The target was a winged helix-turn-helix transcriptional regulator from Acidobacteriota, possibly a single domain of the full protein, and the binder was a nanobody.

Target sequence: MSLPHAITAVKSRMRQVAWRGLAPFGISPQQYQLLMAMAEKEERCHGDLARCTWMDKPTASRILRALQERGLVRSEADPAHRRRVLFSLEPKGVALAEALLEFRRFMREGMERGLAGEERQRLRALLGSVMDNLDRMEAELSGPAPEKP

Starting nanobody: QVQLQESGGGLVQAGGSLRLSCAASGRTSRIIAMGWFRQAPGKEREFVAAINVYIDDTKYVDSVKGRFTISRDNSKNTVYLEMNSLKPEDTAVYYCGALTGFGGDILSPEDYDYWGQGTQVTVSS

Predicted structure:
């Protein structure tokens, strides 16, 4: 199995396990991801939330609106940037995010079972190198078309 | 480490109403969902209604939709079942359950970790 295929398979399996594990909470893995990002930093703009969760902007916007309608998230105009909106957790959202931190720990511990600390650190570093390679590939694709001989 | 106490059962005539309560105490911060189940003599415990404690999503068995309403009072860690238009077939012992496990099915009694002692509901014709 190639490295790209292995990474894709692990990501897909993580989402499937998250869907099952989150079922009693009544939220999706994408809602979970946004709530975890907001728990890490109190006030974040739409763009930061989309980037740190690896979502396209329309998807992040739709999910933030759904969380807002449920009273989990609030938005306010950014006093430093008049055209930006900052998002933060309502008290109900804080309570849910705290419960979801325990779910995140459960997922991490389950995935890391049988991996020594050095193995985990090495895997993380290798994935970082793959990410760097993808950044270089994207830059190459955005450059001028190669000239024909 | 969660204790559940049901109340509000009794005898009522068909077409009548009852309100059941379930008070949770102990380590209630671990509760993800609470549900009502019922057991008639000679039958297995069956799902009636459930509520997610963070987003207040509710589920009902088809036979009670439009007649029963589950709700929550967050300040009292209490869940209610308002039962209207009661029928003789609603006669059963009603149990409150609390689900604390990740991946639990809120419709399945086997996935609930804590139970009350039950309260009898009897609907006479």
């Amino acid at each position: 199995m190639s490295l790209p295929h292995a990474i894709t398979a692990v990501k897909s399996r993580m989402r499937q396990v998250a869907w099952r594990g989150l079922a009693p909470f009544g939220i999706s893995p994408q809602q979970y991801q946004l709530l975890m990002a907001m728990a890490e930093k109190e006030e974040r703009c739409h763009g930061d939330l989309a980037r740190c969760t690896w979502m396209d902007k329309p998807t992040a916007s739709r999910i933030l609106r759904a969380l807002q309608e449920r009273g989990l998230v609030r938005s306010e105009a950014d006093p430093a940037h008049r055209r930006r909106v900052l998002f933060s957790l309502e008290p109900k959202g804080v309570a849910l995010a705290e419960a979801l931190l325990e779910f995140r720990r459960f997922m991490r511990e389950g995935m890391e079972r049988g991996l020594a600390g050095e193995e985990r650190q090495r895997l993380r570093a290798l994935l970082g190198s793959v990410m760097d390679n993808l950044d270089r590939m994207e830059a190459e694709l955005s450059g001028p078309a190669p000239e024909k001989p | 480490q969660v204790q559940l106490q049901e109340s509000g059962g009794g005898l009522v005539q068909a077409g009548g109403s009852l309100r059941l309560s379930c008070a949770a105490s102990g380590r209630t911060s671990r509760i993800i969902a609470m549900g009502w189940f019922r057991q008639a003599p000679g039958k297995e415990r069956e799902f009636v209604a459930a509520i997610n404690v963070y987003i207040d999503d509710t589920k009902y068995v088809d036979s009670v939709k439009g007649r029963f309403t589950i709700s929550r009072d967050n300040s009292k860690n209490t869940v209610y079942l308002e039962m209207n238009s009661l029928k003789p077939e609603d006669t059963a012992v009603y149990y409150c359950g609390a689900l604390t496990g990740f991946g639990g099915d809120i419709l399945s009694p086997e996935d609930y970790d804590y139970w009350g002692q039950g309260t009898q509901v009897t609907v006479s014709s």

The site on the target comprised the helical residues R20, G21, A23, P24, F25, R70, K92, A95, L96, A99, E102, F103 and F106, together with the loop residues G26, I27 and L72. Numbering ran sequentially along each chain, with no antibody scheme applied. All structures were modelled, and all effects on binding were predicted from those models rather than measured.

In the starting model, nanobody I32 (CDR1) and L99 and I106 (CDR3) gathered around target P24. CDR2 ran from target P24 and F25 to the flanking charges, with nanobody D56 paired to target K92 and nanobody D57 to target R70. In CDR3, F102 rested against target F25, E102, F103 and F106. Every substitution was made in the nanobody, and each variant was built from and compared with the reference, the best design up to that point.

N52M+I55V+L107F was a predicted gain for binding. In CDR2, N52 had hydrogen-bonded to the backbone of target P24 and touched F25. Methionine gave up that bond and lay against target F25 and G26. The smaller V55 kept its contact with target G26 but exchanged I27 and L72 for R70. Position 107 in CDR3 had no lasting contact as either residue. A flexible nonpolar side chain may have suited the surface around target F25 better than an amide, although the gain could not be assigned to any one substitution. This variant became the reference.

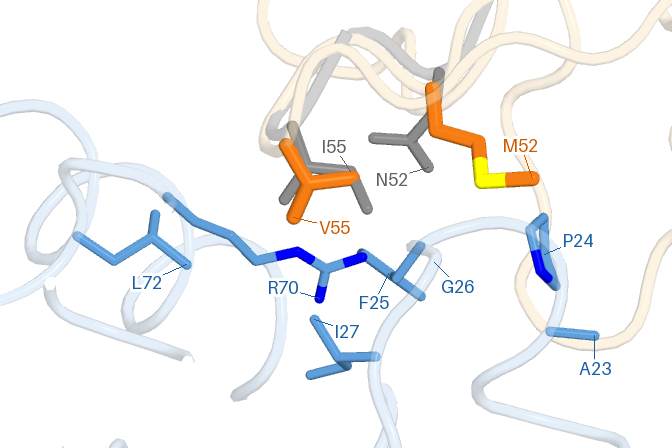
N52M and I55V near target P24, F25, G26, I27, R70 and L72, with old side chains in gray, new ones in orange and target residues in blue. Only one of the repeated predictions is pictured each time, with dashes for its possible hydrogen bonds; the text follows the consensus of the predictions, so the two can differ.

With V55D, the binder ranked far below the reference in predicted binding. V55 had sat against target G26 and R70, and with aspartate the complex could no longer be modelled reliably. A nearby arginine might have seemed a natural partner for an acid, but nanobody D57 already paired with it. The likely cost was a charge placed where a nonpolar side chain had been sheltered, directly beside the acidic nanobody residues D56 and D57. The reference kept valine.

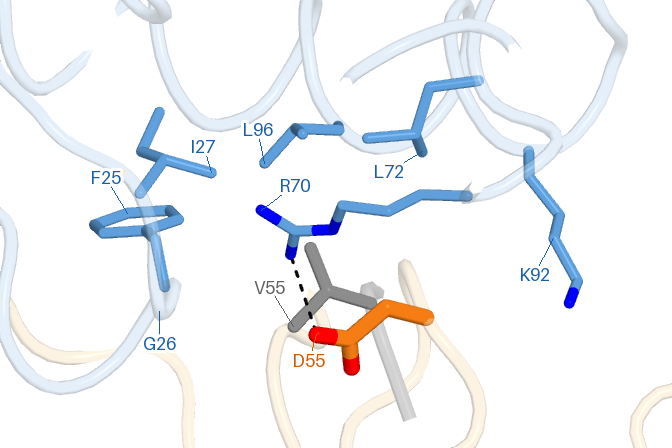
V55D among target F25, G26, I27, R70, L72, K92 and L96.

For S108R, the computed call was no difference. Neither serine nor arginine at this CDR3 position held a contact with the target, so the added charge apparently had nothing to act on. The reference was unchanged.

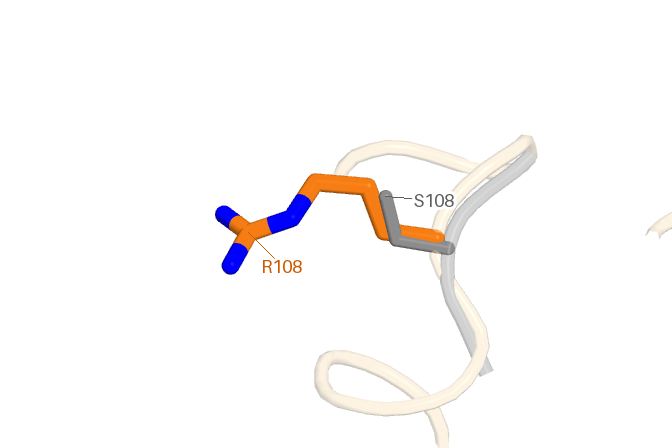
S108R, with no target residue close enough to be drawn.

As long as Y54S+V55L+D57E was included, the binder was expected to underperform the reference by a wide margin. No dependable binding pose emerged. The ring of nanobody Y54 had covered a hydrophobic patch made of target F25, A95, L96 and A99, which serine was probably too small and polar to cover. Leucine altered the shape presented to target G26 and R70, and glutamate lengthened the side chain that formed the salt bridge to R70. Any of these CDR2 changes could have contributed, and none was kept.

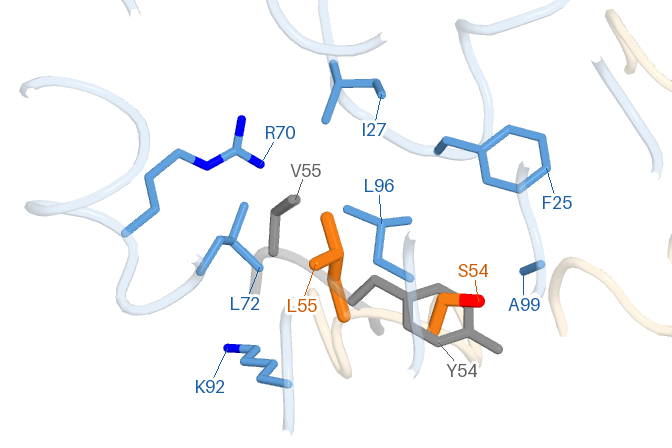
Y54S and V55L near target F25, I27, R70, L72, K92, L96 and A99.

D113A was predicted to be binding-neutral. This CDR3 residue had no persistent contact with the target before or after, consistent with its charge mattering little to the interface. The reference retained aspartate.

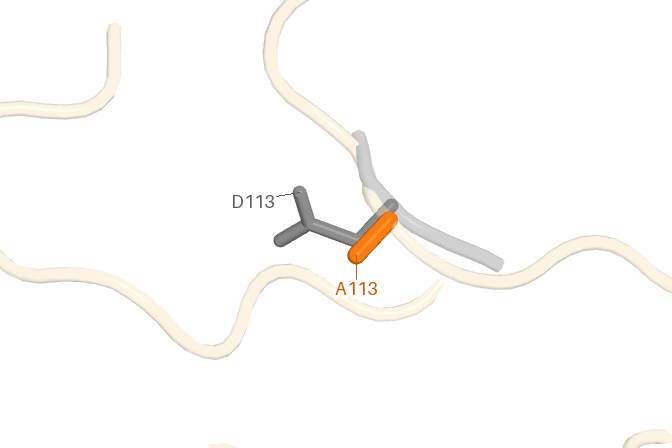
D113A, with no target residue within drawing range.

With Y54K+G103V+G104P, the binder was predicted to rank well below the reference. Its placement on the target became uncertain. Lysine offered a charged tip to the nonpolar patch that nanobody Y54 had covered. In CDR3, G103 had formed a backbone-to-backbone hydrogen bond with target G21, and G104 had grazed target P24. Glycine permits close approach and backbone angles that valine and proline resist, so the loop may have lost its fit. The two explanations could not be separated, and the variant was dropped.

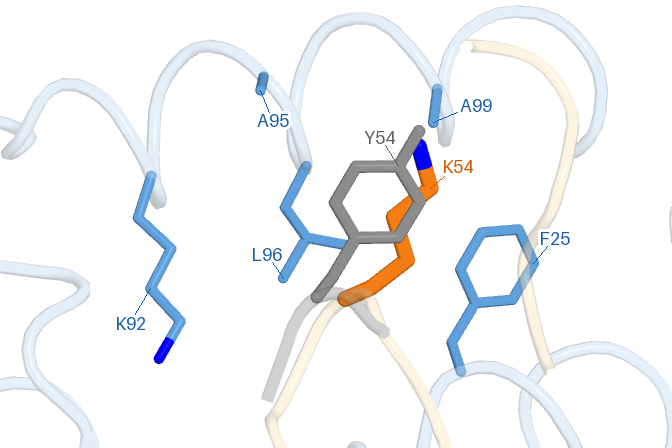
Y54K, with the variant laid onto the earlier design's pose, beside target F25, K92, A95, L96 and A99.

The prediction for M52N+L99N+D105L was much worse binding. The modelling did not settle on a trustworthy complex. Nanobody M52 had contacted target F25 and G26, and nanobody L99 had leaned on target P24, while D105 in CDR3 had no regular partner on the target. Asparagine at 52 had been compatible with a pose in the starting design, which cast more suspicion on the other two substitutions. A polar amide at 99 would plausibly have been a poor match for the proline ring, though an effect of D105L on the loop remained possible. The reference stood.

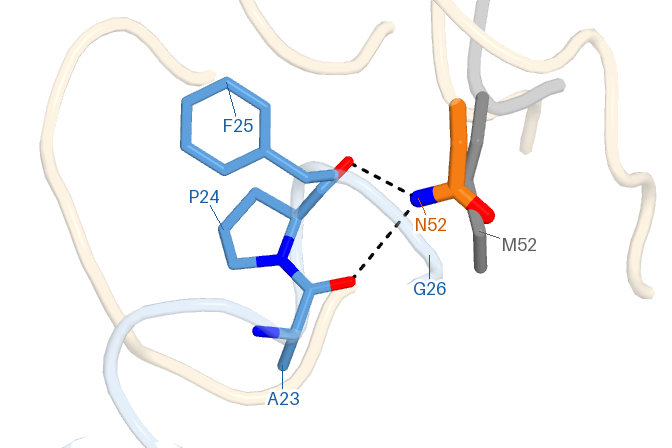
M52N next to target A23, P24, F25 and G26.

Carrying V55F+F102Y+G103S, the binder was expected to fall far short of the reference. It could not be positioned with confidence. Phenylalanine at 55 may have been too bulky for the space by target G26 and R70. Tyrosine at 102 added a hydroxyl to a ring seated among target F25, E102, F103 and F106, and serine at 103 added a side chain where the backbone approached target G21. Crowding was a reasonable inference at each site but was established at none, and all three were discarded.

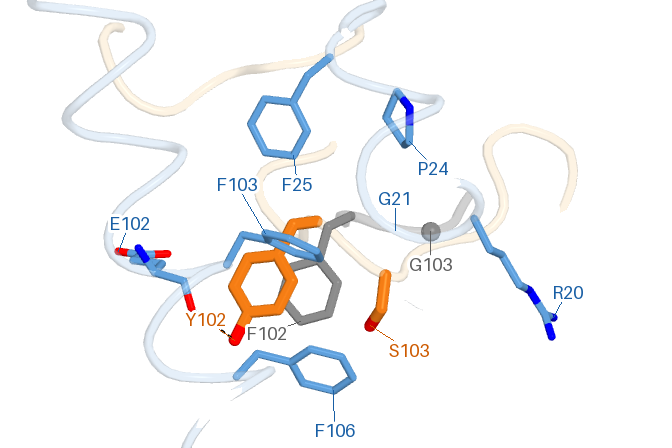
F102Y and G103S near target R20, G21, P24, F25, E102, F103 and F106.

I32A+D56E+F102H was a loss for predicted binding. Nanobody A32 still reached target P24 and F25, though with less side chain to bury, and E56 preserved the salt bridge to target K92. Nanobody H102 gained a hydrogen bond to target E102 and stayed against F103 and F106, but lost the contact with F25. The new bond evidently did not make up for the combined changes, perhaps because this aromatic cluster preferred a fully nonpolar ring. The reference did not change.

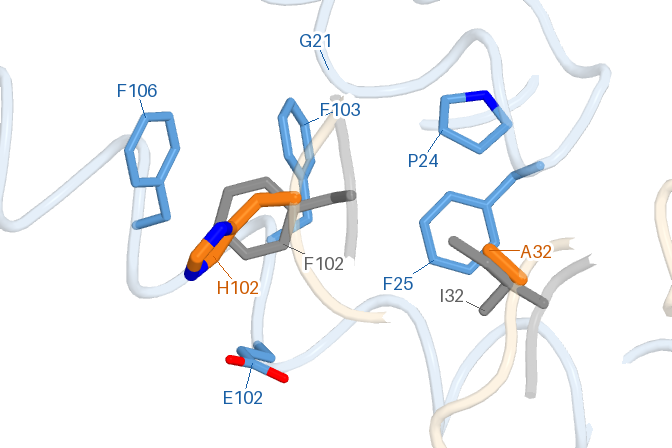
I32A and F102H with target G21, P24, F25, E102, F103 and F106.

With I32L+A33V+S108R, the binder likely ranked above the reference in modelled binding. In CDR1, L32 kept the contacts with target P24 and F25, and V33 settled against P24, which alanine had only brushed. R108 again made no steady contact. Elsewhere, nanobody M52 loosened from target F25, V55 from G26, and I106 from P24. Since S108R alone had been neutral earlier, a closer fit of CDR1 around the proline was the more plausible source of the gain. All three substitutions were carried into the new reference.

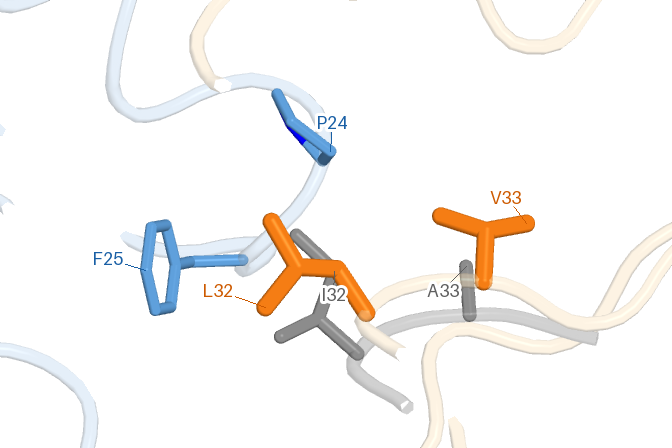
I32L and A33V beside target P24 and F25.

For L32I+M52N+V55I, the computed verdict was worse. These substitutions restored three starting residues. Nanobody I32 touched target P24 and F25 as leucine had. N52 hydrogen-bonded to the backbone of both and lay against F25, whereas M52 had only skimmed this stretch. I55 traded target R70 for G26 and L72, and nanobody Y54 regained contact with target F25. The contacts did not explain the decline, and they showed that added hydrogen bonds did not guarantee a better prediction. The reference kept L32, M52 and V55.

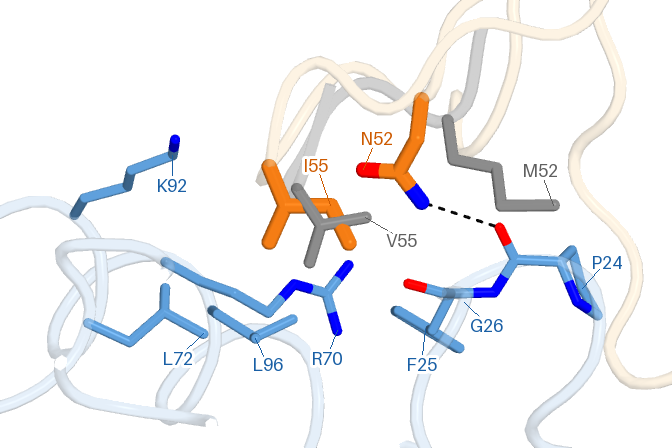
M52N and V55I near target P24, F25, G26, R70, L72, K92 and L96.

With L32V+V33A+Y54F included, the binder was expected to track the reference closely. Nanobody V32 still met target P24 and F25, while A33 largely withdrew from P24. F54 covered target A95, L96 and A99 as tyrosine had, also reached F25, and formed a hydrogen bond through its backbone to target K92. Nanobody M52 picked up target P24 and F25, and V55 picked up G26. Gains in CDR2 may have offset the smaller CDR1 side chains, and the result suggested that the ring at 54 mattered more than its hydroxyl. The reference was retained.

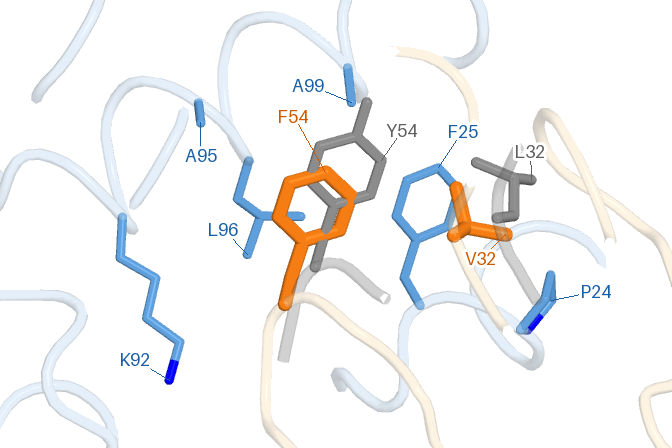
L32V and Y54F with target P24, F25, K92, A95, L96 and A99.

V53L+G104F+R108S was a large predicted loss for binding. The model gave no credible arrangement of the two chains. Nanobody V53 and R108 had lacked steady target contacts, and G104 had only glanced off target P24, so lost contacts offered little explanation. Serine at 108 had been tolerated before. A bulky ring in place of G104 might have distorted CDR3, or leucine at 53 might have shifted CDR2. None of the substitutions was adopted.

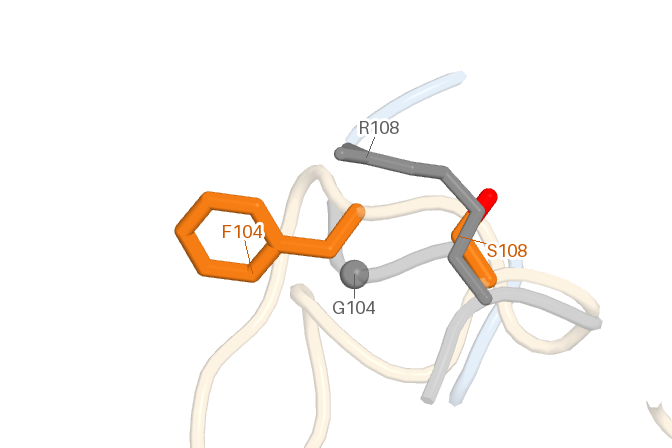
G104F and R108S, with no target residue near enough to be shown.

With L32G+V33I+Y54K, the binder's predicted rank fell far below the reference. Again the pose could not be trusted. Glycine removed the side chain that had met target P24 and F25, isoleucine enlarged its neighbour against P24, and lysine replaced the ring over target A95, L96 and A99. Every variant lacking an aromatic residue at nanobody position 54 had lost its pose, although each had carried other substitutions too. The reference stayed in place.

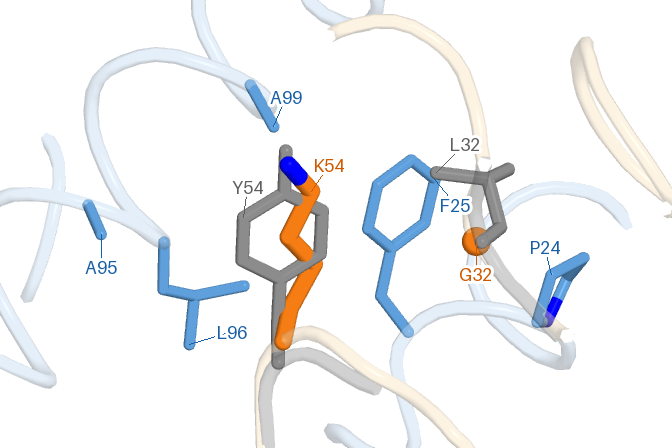
L32G and Y54K near target P24, F25, A95, L96 and A99.

For G101R, the computed call was better. Both glycine and arginine at this CDR3 position made only marginal contact with target P24, and no new salt bridge appeared, so the contacts did not account for the improvement. Replacing glycine might have restrained the loop next to nanobody F102, or the added charge might have helped at longer range. This variant became the reference.

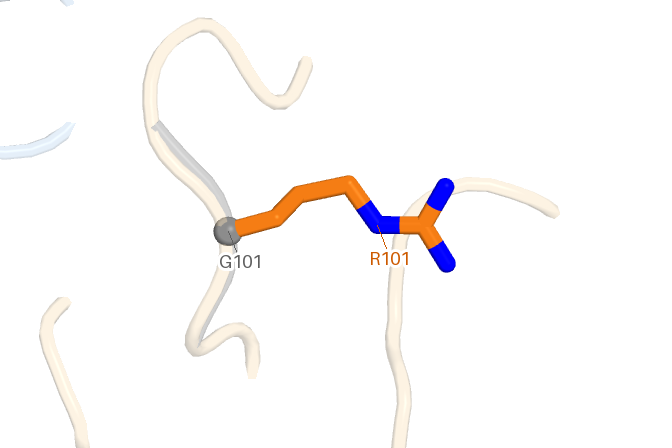
G101R, with no target residue close enough to appear.

The best design overall carried I32L+A33V+N52M+I55V+G101R+L107F+S108R. It was predicted to bind far better than the starting nanobody, and its interface was modelled with confidence.

Final nanobody: QVQLQESGGGLVQAGGSLRLSCAASGRTSRILVMGWFRQAPGKEREFVAAIMVYVDDTKYVDSVKGRFTISRDNSKNTVYLEMNSLKPEDTAVYYCGALTRFGGDIFRPEDYDYWGQGTQVTVSS

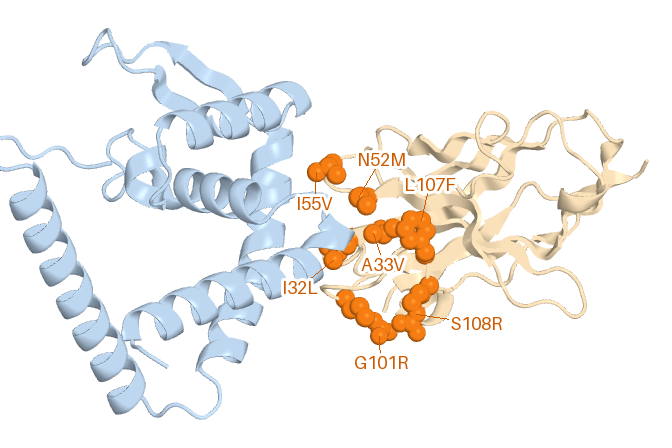
The whole final complex, with the target in pale blue, the nanobody in pale orange and the side chains that differ from the start as orange spheres.

Taken together, the predictions favored nonpolar coverage of target P24, F25 and the neighbouring helical surface, with charge pairs alongside. Aliphatic side chains at nanobody positions 32, 33 and 99 surrounded target P24, and methionine at 52 lay by target G26. An aromatic ring at 54, either tyrosine or phenylalanine, covered target A95, L96 and A99, and phenylalanine at 102 sat among target F25, E102, F103 and F106. Position 55 favored a compact nonpolar residue such as valine, while acids at 56 and 57 paired with target K92 and R70. The best design also kept glycines at 103 and 104, the first bonding through its backbone to target G21, and benefited from arginine at 101 for reasons that remained unclear. Nanobody positions 108 and 113 tolerated the single substitutions tried.

The clearest thing to avoid was aspartate at nanobody position 55, the only large predicted loss traced to a single substitution. On the weaker evidence of combined substitutions, the predictions also disfavored a small polar or charged residue at 54, a larger side chain at 55, more polar residues at 99 and 102, removal of the side chain at 32, and replacement of either glycine at 103 or 104.